Side-chain replacements in a nanobody against a heavy-metal-associated domain-containing protein

The nanobody covers a strand, a nearby helix and adjoining loops on a heavy-metal-associated domain-containing protein from Cytophagales. All structures are computed, and the effect of each replacement is inferred from the modelled interface rather than measured.

Target sequence: MTLKAMAHGRYILNFKGIPPLPADDMKLIRSKTQLVDASRKTLLVEGNEETVMNELARKLPQWTVSKESCYTVPTTRPAVQKPPKS

Starting nanobody: QVQLQESGGGLVQAGGSLRLSCAASGRTDLILLTGWYRQAPGKEREFVATILFTDITDYADSVKGRFTISRDNAKNTVYLQMNSLKPEDTAVYYCAAAENYSRSRRRRPEFYEYWGQGTQVTVSS

Predicted starting complex, target first:
């Protein structure tokens, strides 16, 4: 059985409003996630998928919530099967 | 856009305590991360502690358990409480601030955009 990191997905939280970031929102985000990076009004967090994508997204209407892309692998043939250029 | 002013340095006997203050002015709403660094003569600037705008803290192993970083948002001030001081703690202490946060880079002095002038701490044996 392959073990997967049940609580270690990464998510992007983007504040829709004008900084400063609301203190109550940050308290909630801190209580449910681990902060990885932050810049201006964008946060990269680690957390449980259901907690972040469902609970936080519902409780944080001033934020967009999305899953971080985990795929950025440089290869010698990154586009070998791509269709011809348009 | 942000100015930092340290205070509270001085001469203290080994085993003693000092509290450093870092008062911020200007666009203090831009600050996400504040830290303390120190530099002894002939040595490189060394990470001491950081505090995130969410009050998450990080400490160098050499000061953990003896130093406490905290902040008072109403005064735009970050504090470093230094207890059980040792002669090895003798250095110029610098306050630093950044408009960003990175868990992996938070200890690197190059990550910080704003710096104070420094305050001397001297611990005598």
């Amino acid at each position: 059985m392959t073990l997967k990191a049940m609580a270690h997905g990464r998510y992007i939280l983007n504040f829709k409003g004008i900084p400063p970031l609301p203190a109550d929102d940050m308290k909630l985000i801190r209580s449910k996630t681990q902060l990885v990076d932050a810049s201006r009004k964008t946060l990269l967090v680690e957390g449980n998928e259901e907690t972040v994508m469902n609970e936080l997204a519902r409780k944080l209407p001033q934020w967009t919530v999305s899953k971080e892309s985990c795929y950025t692998v440089p290869t010698t043939r990154p586009a070998v099967q791509k269709p011809p250029k348009s | 856009q942000v100015q930092l002013q340290e205070s509270g340095g001085g001469l203290v006997q080994a085993g003693g305590s000092l509290r450093l203050s870092c008062a911020a002015s200007g666009r203090t709403d831009l600050i996400l991360l504040t830290g303390w660094y120190r530099q002894a003569p002939g040595k490189e600037r060394e990470f001491v502690a950081t505090i995130l705008f969410t009050d998450i803290t990080d400490y160098a192993d050499s000061v953990k358990g003896r130093f406490t970083i905290s902040r008072d948002n109403a005064k735009n001030t970050v504090y470093l409480q230094m207890n059980s001081l040792k002669p090895e703690d003798t250095a110029v202490y610098y306050c630093a601030a950044a408009e960003n946060y990175s868990r992996s880079r938070r200890r690197r002095p190059e990550f910080y955009e704003y710096w104070g002038q420094g305050t001397q701490v001297t611990v005598s044996s």

Numbering runs sequentially along each chain and follows no antibody scheme. The nanobody's CDR3 lies along the target strand from Leu35 to Ser39, CDR2 meets the helix at target Met26 and Arg30, and CDR1 touches target Ala38. Each mutant carries two nanobody replacements and is compared with the reference, the best design up to that point, initially the starting nanobody.

Glu99Asp with Ser102Glu, both in CDR3, gives a much lower predicted affinity. In the reference, Glu99 grazes target Arg40 and Ser102 hydrogen-bonds to target Asp37. The mutant cannot be placed reliably, but a glutamate facing that aspartate would plausibly turn a hydrogen bond into charge repulsion.

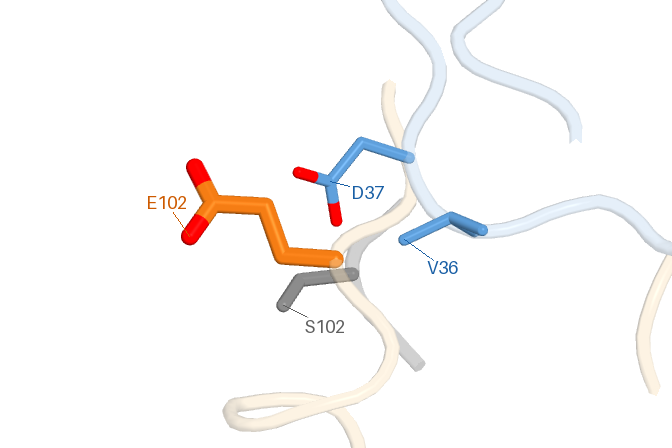
Ser102Glu beside target Val36 and Asp37, with the old side chain gray, the new one orange and target residues blue. These views use one predicted model apiece and draw its polar contacts as dashes; the text follows the consensus of the predictions, so the two can differ.

Ile56Gln in CDR2 with Arg103Trp in CDR3 is expected to reduce affinity greatly. Ile56 rests against target Arg30. Arg103, although near the like-charged target Arg10, forms a salt bridge with target Glu46, and both packs and pairs its backbone with target Val36. No dependable binding mode emerges, perhaps partly because tryptophan cannot supply the salt bridge.

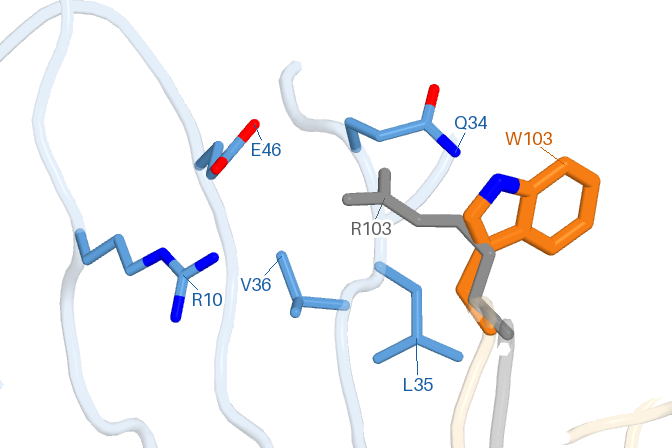
Arg103Trp with target Arg10, Val36 and Glu46.

Predicted affinity is far lower for Leu32Lys in CDR1 with Asn100Val in CDR3. Leu32 contacts target Ala38, and Asn100 hydrogen-bonds to target Ser39. The mutant's position is uncertain, but lysine would bring charge to a nonpolar contact, and a valine side chain cannot form hydrogen bonds.

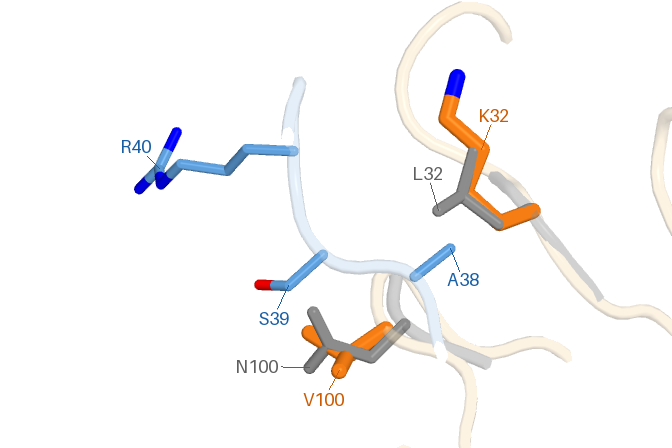
Leu32Lys and Asn100Val, laid onto the reference pose, near target Ala38, Ser39 and Arg40.

The CDR3 pair Tyr101Val and Ser102Asn is expected to reduce affinity sharply. Tyr101 lies across target Leu35, Val36 and Asp37 and shares a backbone hydrogen bond with target Ala38. Valine would cover less of this strand, and asparagine may not reproduce the bond from Ser102 to target Asp37, though the mutant yields no trustworthy structure to check.

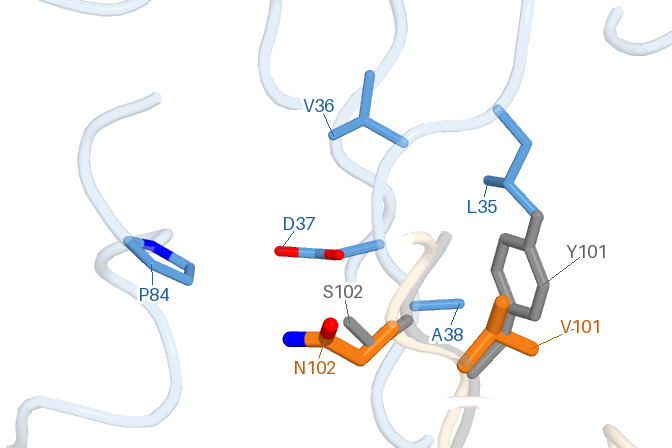
Tyr101Val and Ser102Asn along target Leu35 to Ala38.

With Thr54Gln in CDR2 and Tyr101Thr, predicted affinity is again much lower. Thr54 touches target Met26 and makes a backbone hydrogen bond to target Arg30. The mutant has no settled placement. The longer glutamine may fit poorly against the helix, or threonine may be too small to replace the tyrosine ring on the strand.

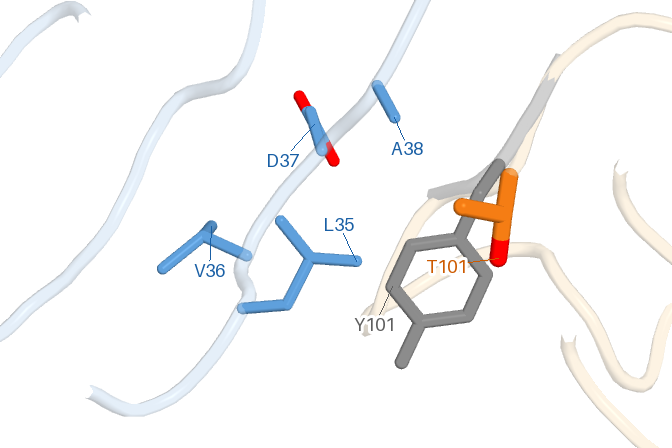
Tyr101Thr, laid onto the reference pose, with target Leu35 to Ala38.

Leu52Asp in CDR2 with Asn100Ser is expected to enhance affinity greatly. Position 52 exchanges packing against target Leu35 for a salt bridge with target Arg30, while Ser100 gives up the asparagine's hydrogen bond and only brushes target Ala38 and Ser39. The nanobody shifts, bringing its Phe53 onto target Leu35. Its Thr54 now packs against target Arg30 and makes a new hydrogen bond to it in place of the backbone one. Better engagement of this arginine is a likely source of the gain, although neither replacement is tested alone. Both are carried forward in the new reference.

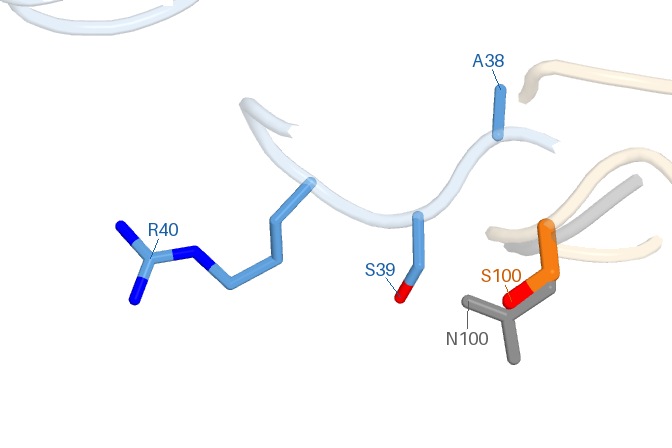
Asn100Ser beside target Ala38, Ser39 and Arg40.

Combining Leu32Val with Asp52Gln makes predicted affinity far lower. Neutral glutamine cannot keep the salt bridge to target Arg30, and the shorter valine may fall short of target Ala38, which leucine reaches. The modelled complex is too uncertain to confirm the new contacts.

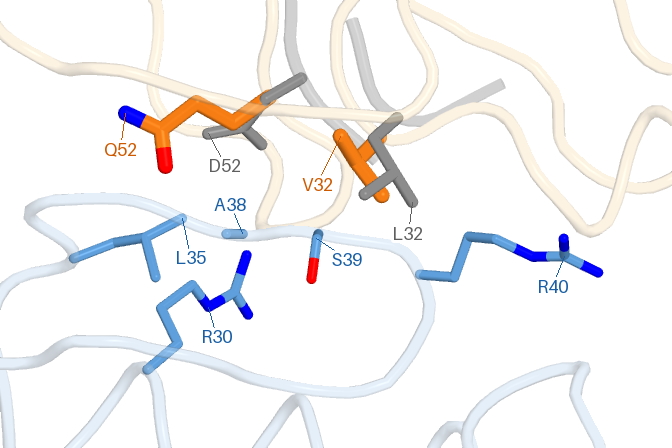
Leu32Val and Asp52Gln with target Arg30, Leu35 and Ala38.

For Leu32Phe with the CDR2 replacement Phe53Met, predicted affinity is higher. Where leucine meets only target Ala38, Phe32 also reaches target Leu21, Ser39 and Arg40 in a shifted pose. Met53 keeps the contact with target Met26 but loses that with target Leu35. The broad ring at position 32 may help by spanning the end of the strand and the neighbouring loops, but its share cannot be separated from that of Met53. This mutant becomes the reference.

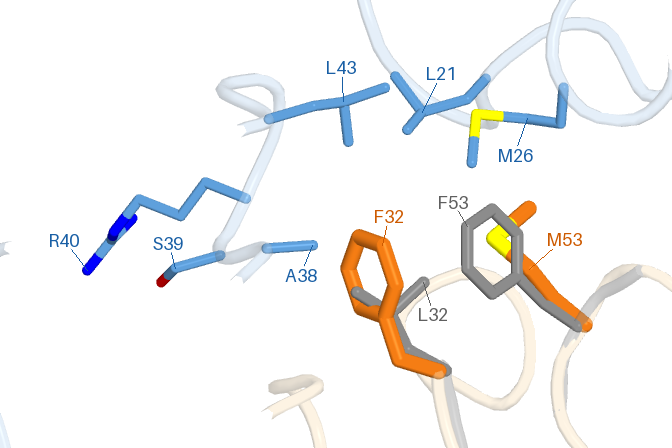
Leu32Phe and Phe53Met, with the earlier nanobody laid onto the new pose, near target Leu21, Met26 and Ala38 to Arg40.

Ser100Trp with Tyr101Gln is expected to reduce affinity by a wide margin. The small Ser100 makes only glancing contact with target Ala38 and Ser39, and tryptophan may crowd that space. Glutamine, meanwhile, removes the ring that Tyr101 lays on the strand. No convincing arrangement of the two proteins results.

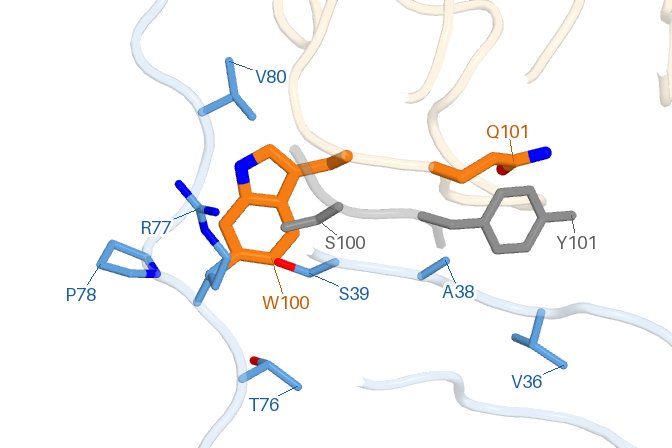
Ser100Trp and Tyr101Gln with target Val36, Ala38 and Ser39.

A much lower predicted affinity follows from Phe32Ser with Glu110Ile in CDR3. Serine is too small to cover the patch between target Leu21 and Arg40 as phenylalanine does. Since Glu110 has no persistent target contact, lost packing is the simpler explanation, though the mutant's binding mode is unresolved.

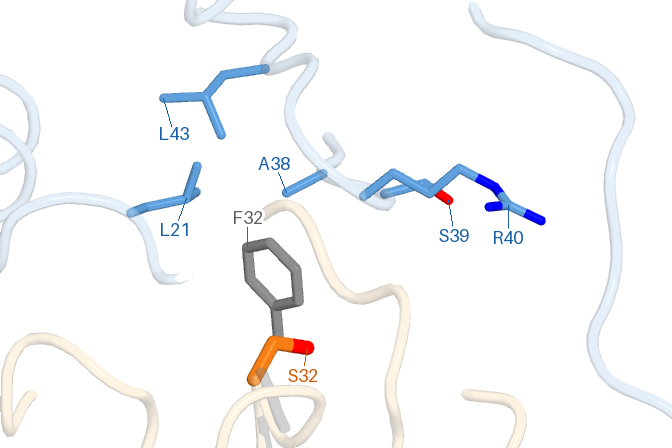
Phe32Ser, laid onto the reference pose, with target Leu21 and Ala38 to Arg40.

Ser100Val and Glu113Val, both in CDR3, are together expected to reduce affinity. Val100 packs against target Ser39, which serine only skims, while Val113 loses the glutamate's faint contact with target Lys82. A nonpolar group may gain little beside a serine, and a weak attraction to the lysine may be lost, but these small changes do not clearly explain the result.

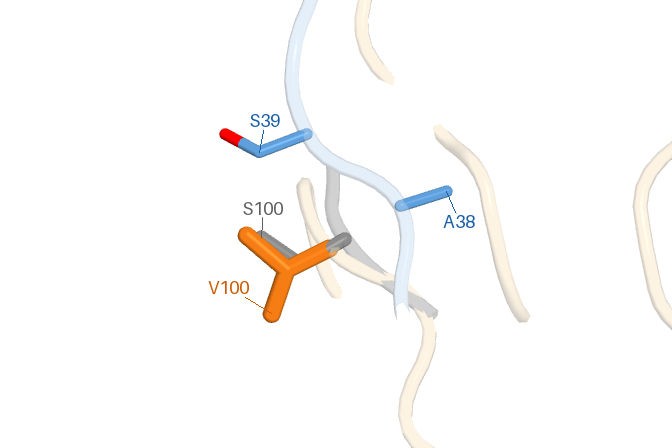
Ser100Val beside target Ala38 and Ser39.

Predicted affinity is much lower with Tyr101Met and Glu110Trp. Met101 retains the backbone bond to target Ala38 and the packing against target Leu35 and Val36, but no longer covers target Asp37. Position 110 has no lasting contact before or after. The nanobody also moves, and its Asp52 loses the salt bridge to target Arg30, suggesting that changes in CDR3 can disturb contacts on the helix.

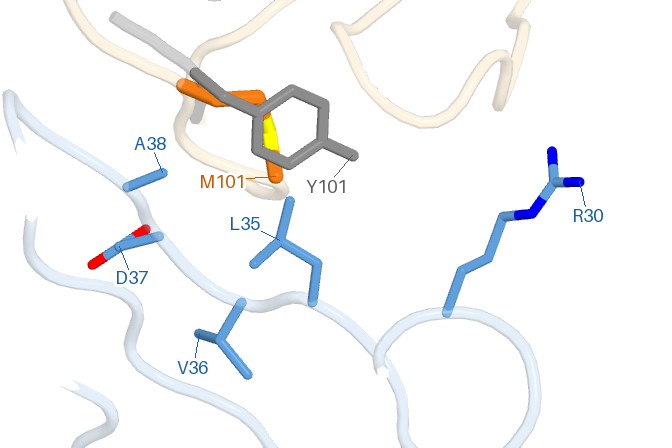
Tyr101Met with target Arg30 and Leu35 to Ala38.

Asp52Leu with Arg103Pro is expected to reduce affinity severely. The pair removes the charges that form salt bridges with target Arg30 and Glu46. Proline also lacks an amide hydrogen and restricts the backbone, which could disrupt pairing with target Val36. The mutant finds no well-defined position on the target.

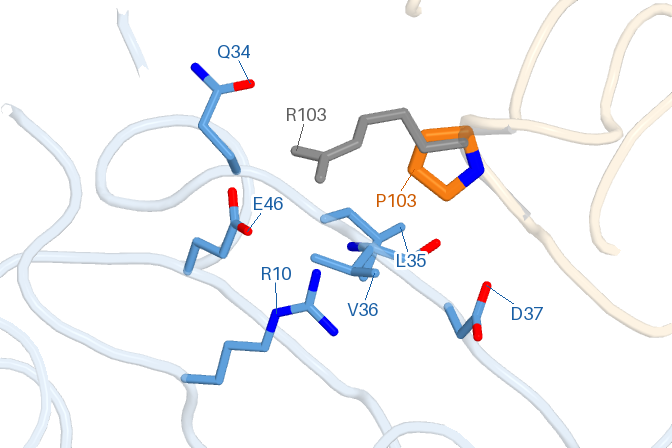
Arg103Pro, laid onto the reference pose, with target Arg10, Val36 and Glu46.

The mutant carrying Asp52Gln and Glu110His has a lower predicted affinity. Gln52 loses the salt bridge to target Arg30 and only grazes target Leu35, while nanobody Thr54 regains its backbone hydrogen bond to that arginine. His110, like the glutamate, makes no stable contact, so the missing charge at position 52 is the likelier cause.

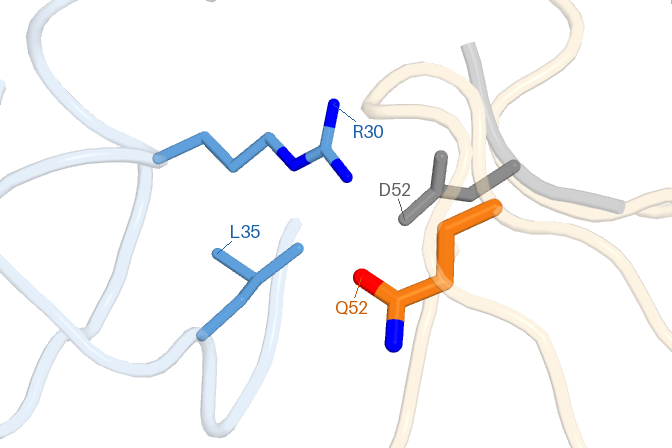
Asp52Gln with target Arg30 and Leu35.

Asp29Trp with Phe32Leu, both in CDR1, leaves predicted affinity essentially unchanged. Leu32 keeps only target Ala38 from the ring's wider patch, whereas Trp29 lies against target Pro19 and Pro20, a loop that aspartate scarcely reaches. Aromatic rings often pack well on proline, so a gain may offset a loss, or both effects may be small. Neither replacement is kept.

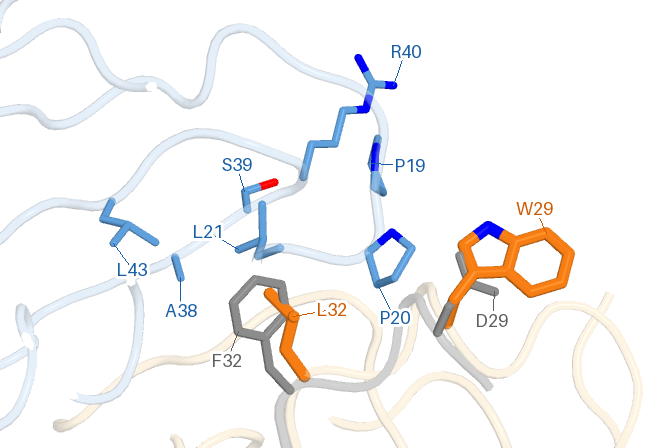
Asp29Trp and Phe32Leu with target Pro19, Pro20, Leu21 and Ala38.

For Arg103Pro with Arg105Leu in CDR3, predicted affinity is far lower. Arg105 has no regular partner on the target, whereas Arg103 engages target Val36 and Glu46. The mutant cannot be positioned with confidence even with nanobody Asp52 present, which points to proline as a poor fit beside the strand.

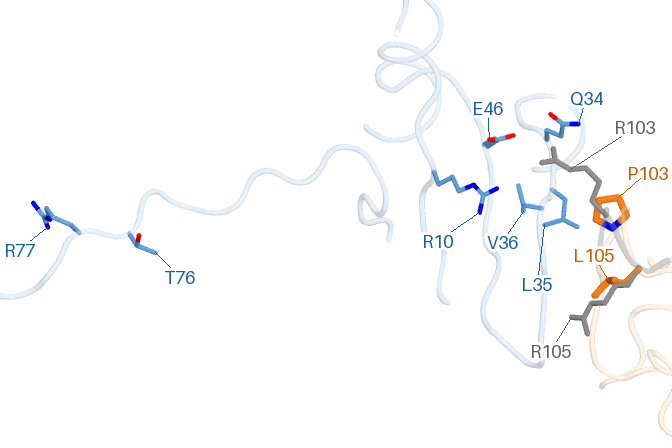
Arg103Pro and Arg105Leu with target Arg10, Val36 and Glu46.

Phe32Leu with Asp52Ser is expected to reduce affinity. Leu32 again touches only target Ala38, and Ser52 makes no consistent contact in place of the salt bridge to target Arg30. The pose adjusts and nanobody Ile56 reaches target Leu35, apparently without making up for these losses.

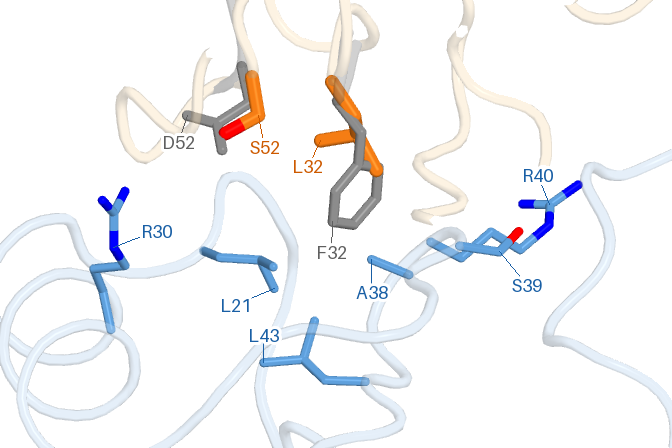
Phe32Leu and Asp52Ser with target Leu21, Arg30 and Ala38 to Arg40.

The best design of the series carries Leu32Phe, Leu52Asp, Phe53Met and Asn100Ser. Its predicted affinity is much higher than that of the starting nanobody, and its interface is modelled with moderate confidence.

Final nanobody: QVQLQESGGGLVQAGGSLRLSCAASGRTDLIFLTGWYRQAPGKEREFVATIDMTDITDYADSVKGRFTISRDNAKNTVYLQMNSLKPEDTAVYYCAAAESYSRSRRRRPEFYEYWGQGTQVTVSS

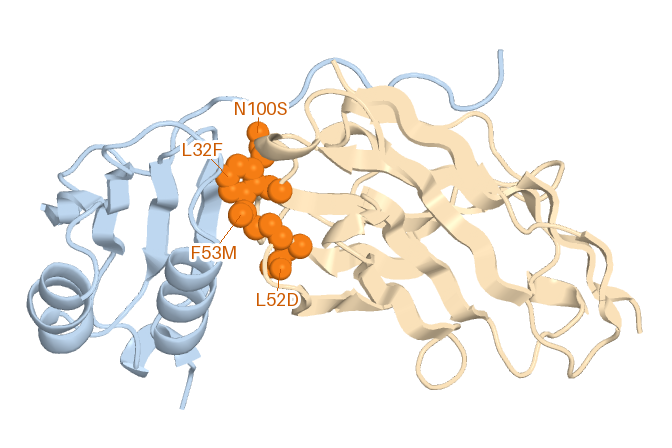
The final complex, with the target pale blue, the nanobody pale orange and side chains that differ from the start as orange spheres.

The predictions favor a binder that holds the strand and the helix together, although paired replacements make each single-position preference an inference. Along the strand, CDR3 pairs its backbone with target Val36 and Ala38. It presents an aromatic Tyr101 over target Leu35 to Asp37, a small hydrogen-bonding Ser102 to target Asp37, and a positive Arg103 to target Glu46, with a small serine at position 100. At the helix, the favored arrangement is a negative Asp52 opposite target Arg30, with Met53, Thr54 and Ile56 packing over target Met26, Lys27 and Arg30. In CDR1, position 32 suits a large hydrophobic side chain, either phenylalanine or, about equally, leucine accompanied by Trp29.

The predictions disfavor mutants that remove the charge at nanobody position 52, the ring at 101 or the serine at 102, place proline or tryptophan at 103, put valine or tryptophan at 100, or make position 32 small or charged.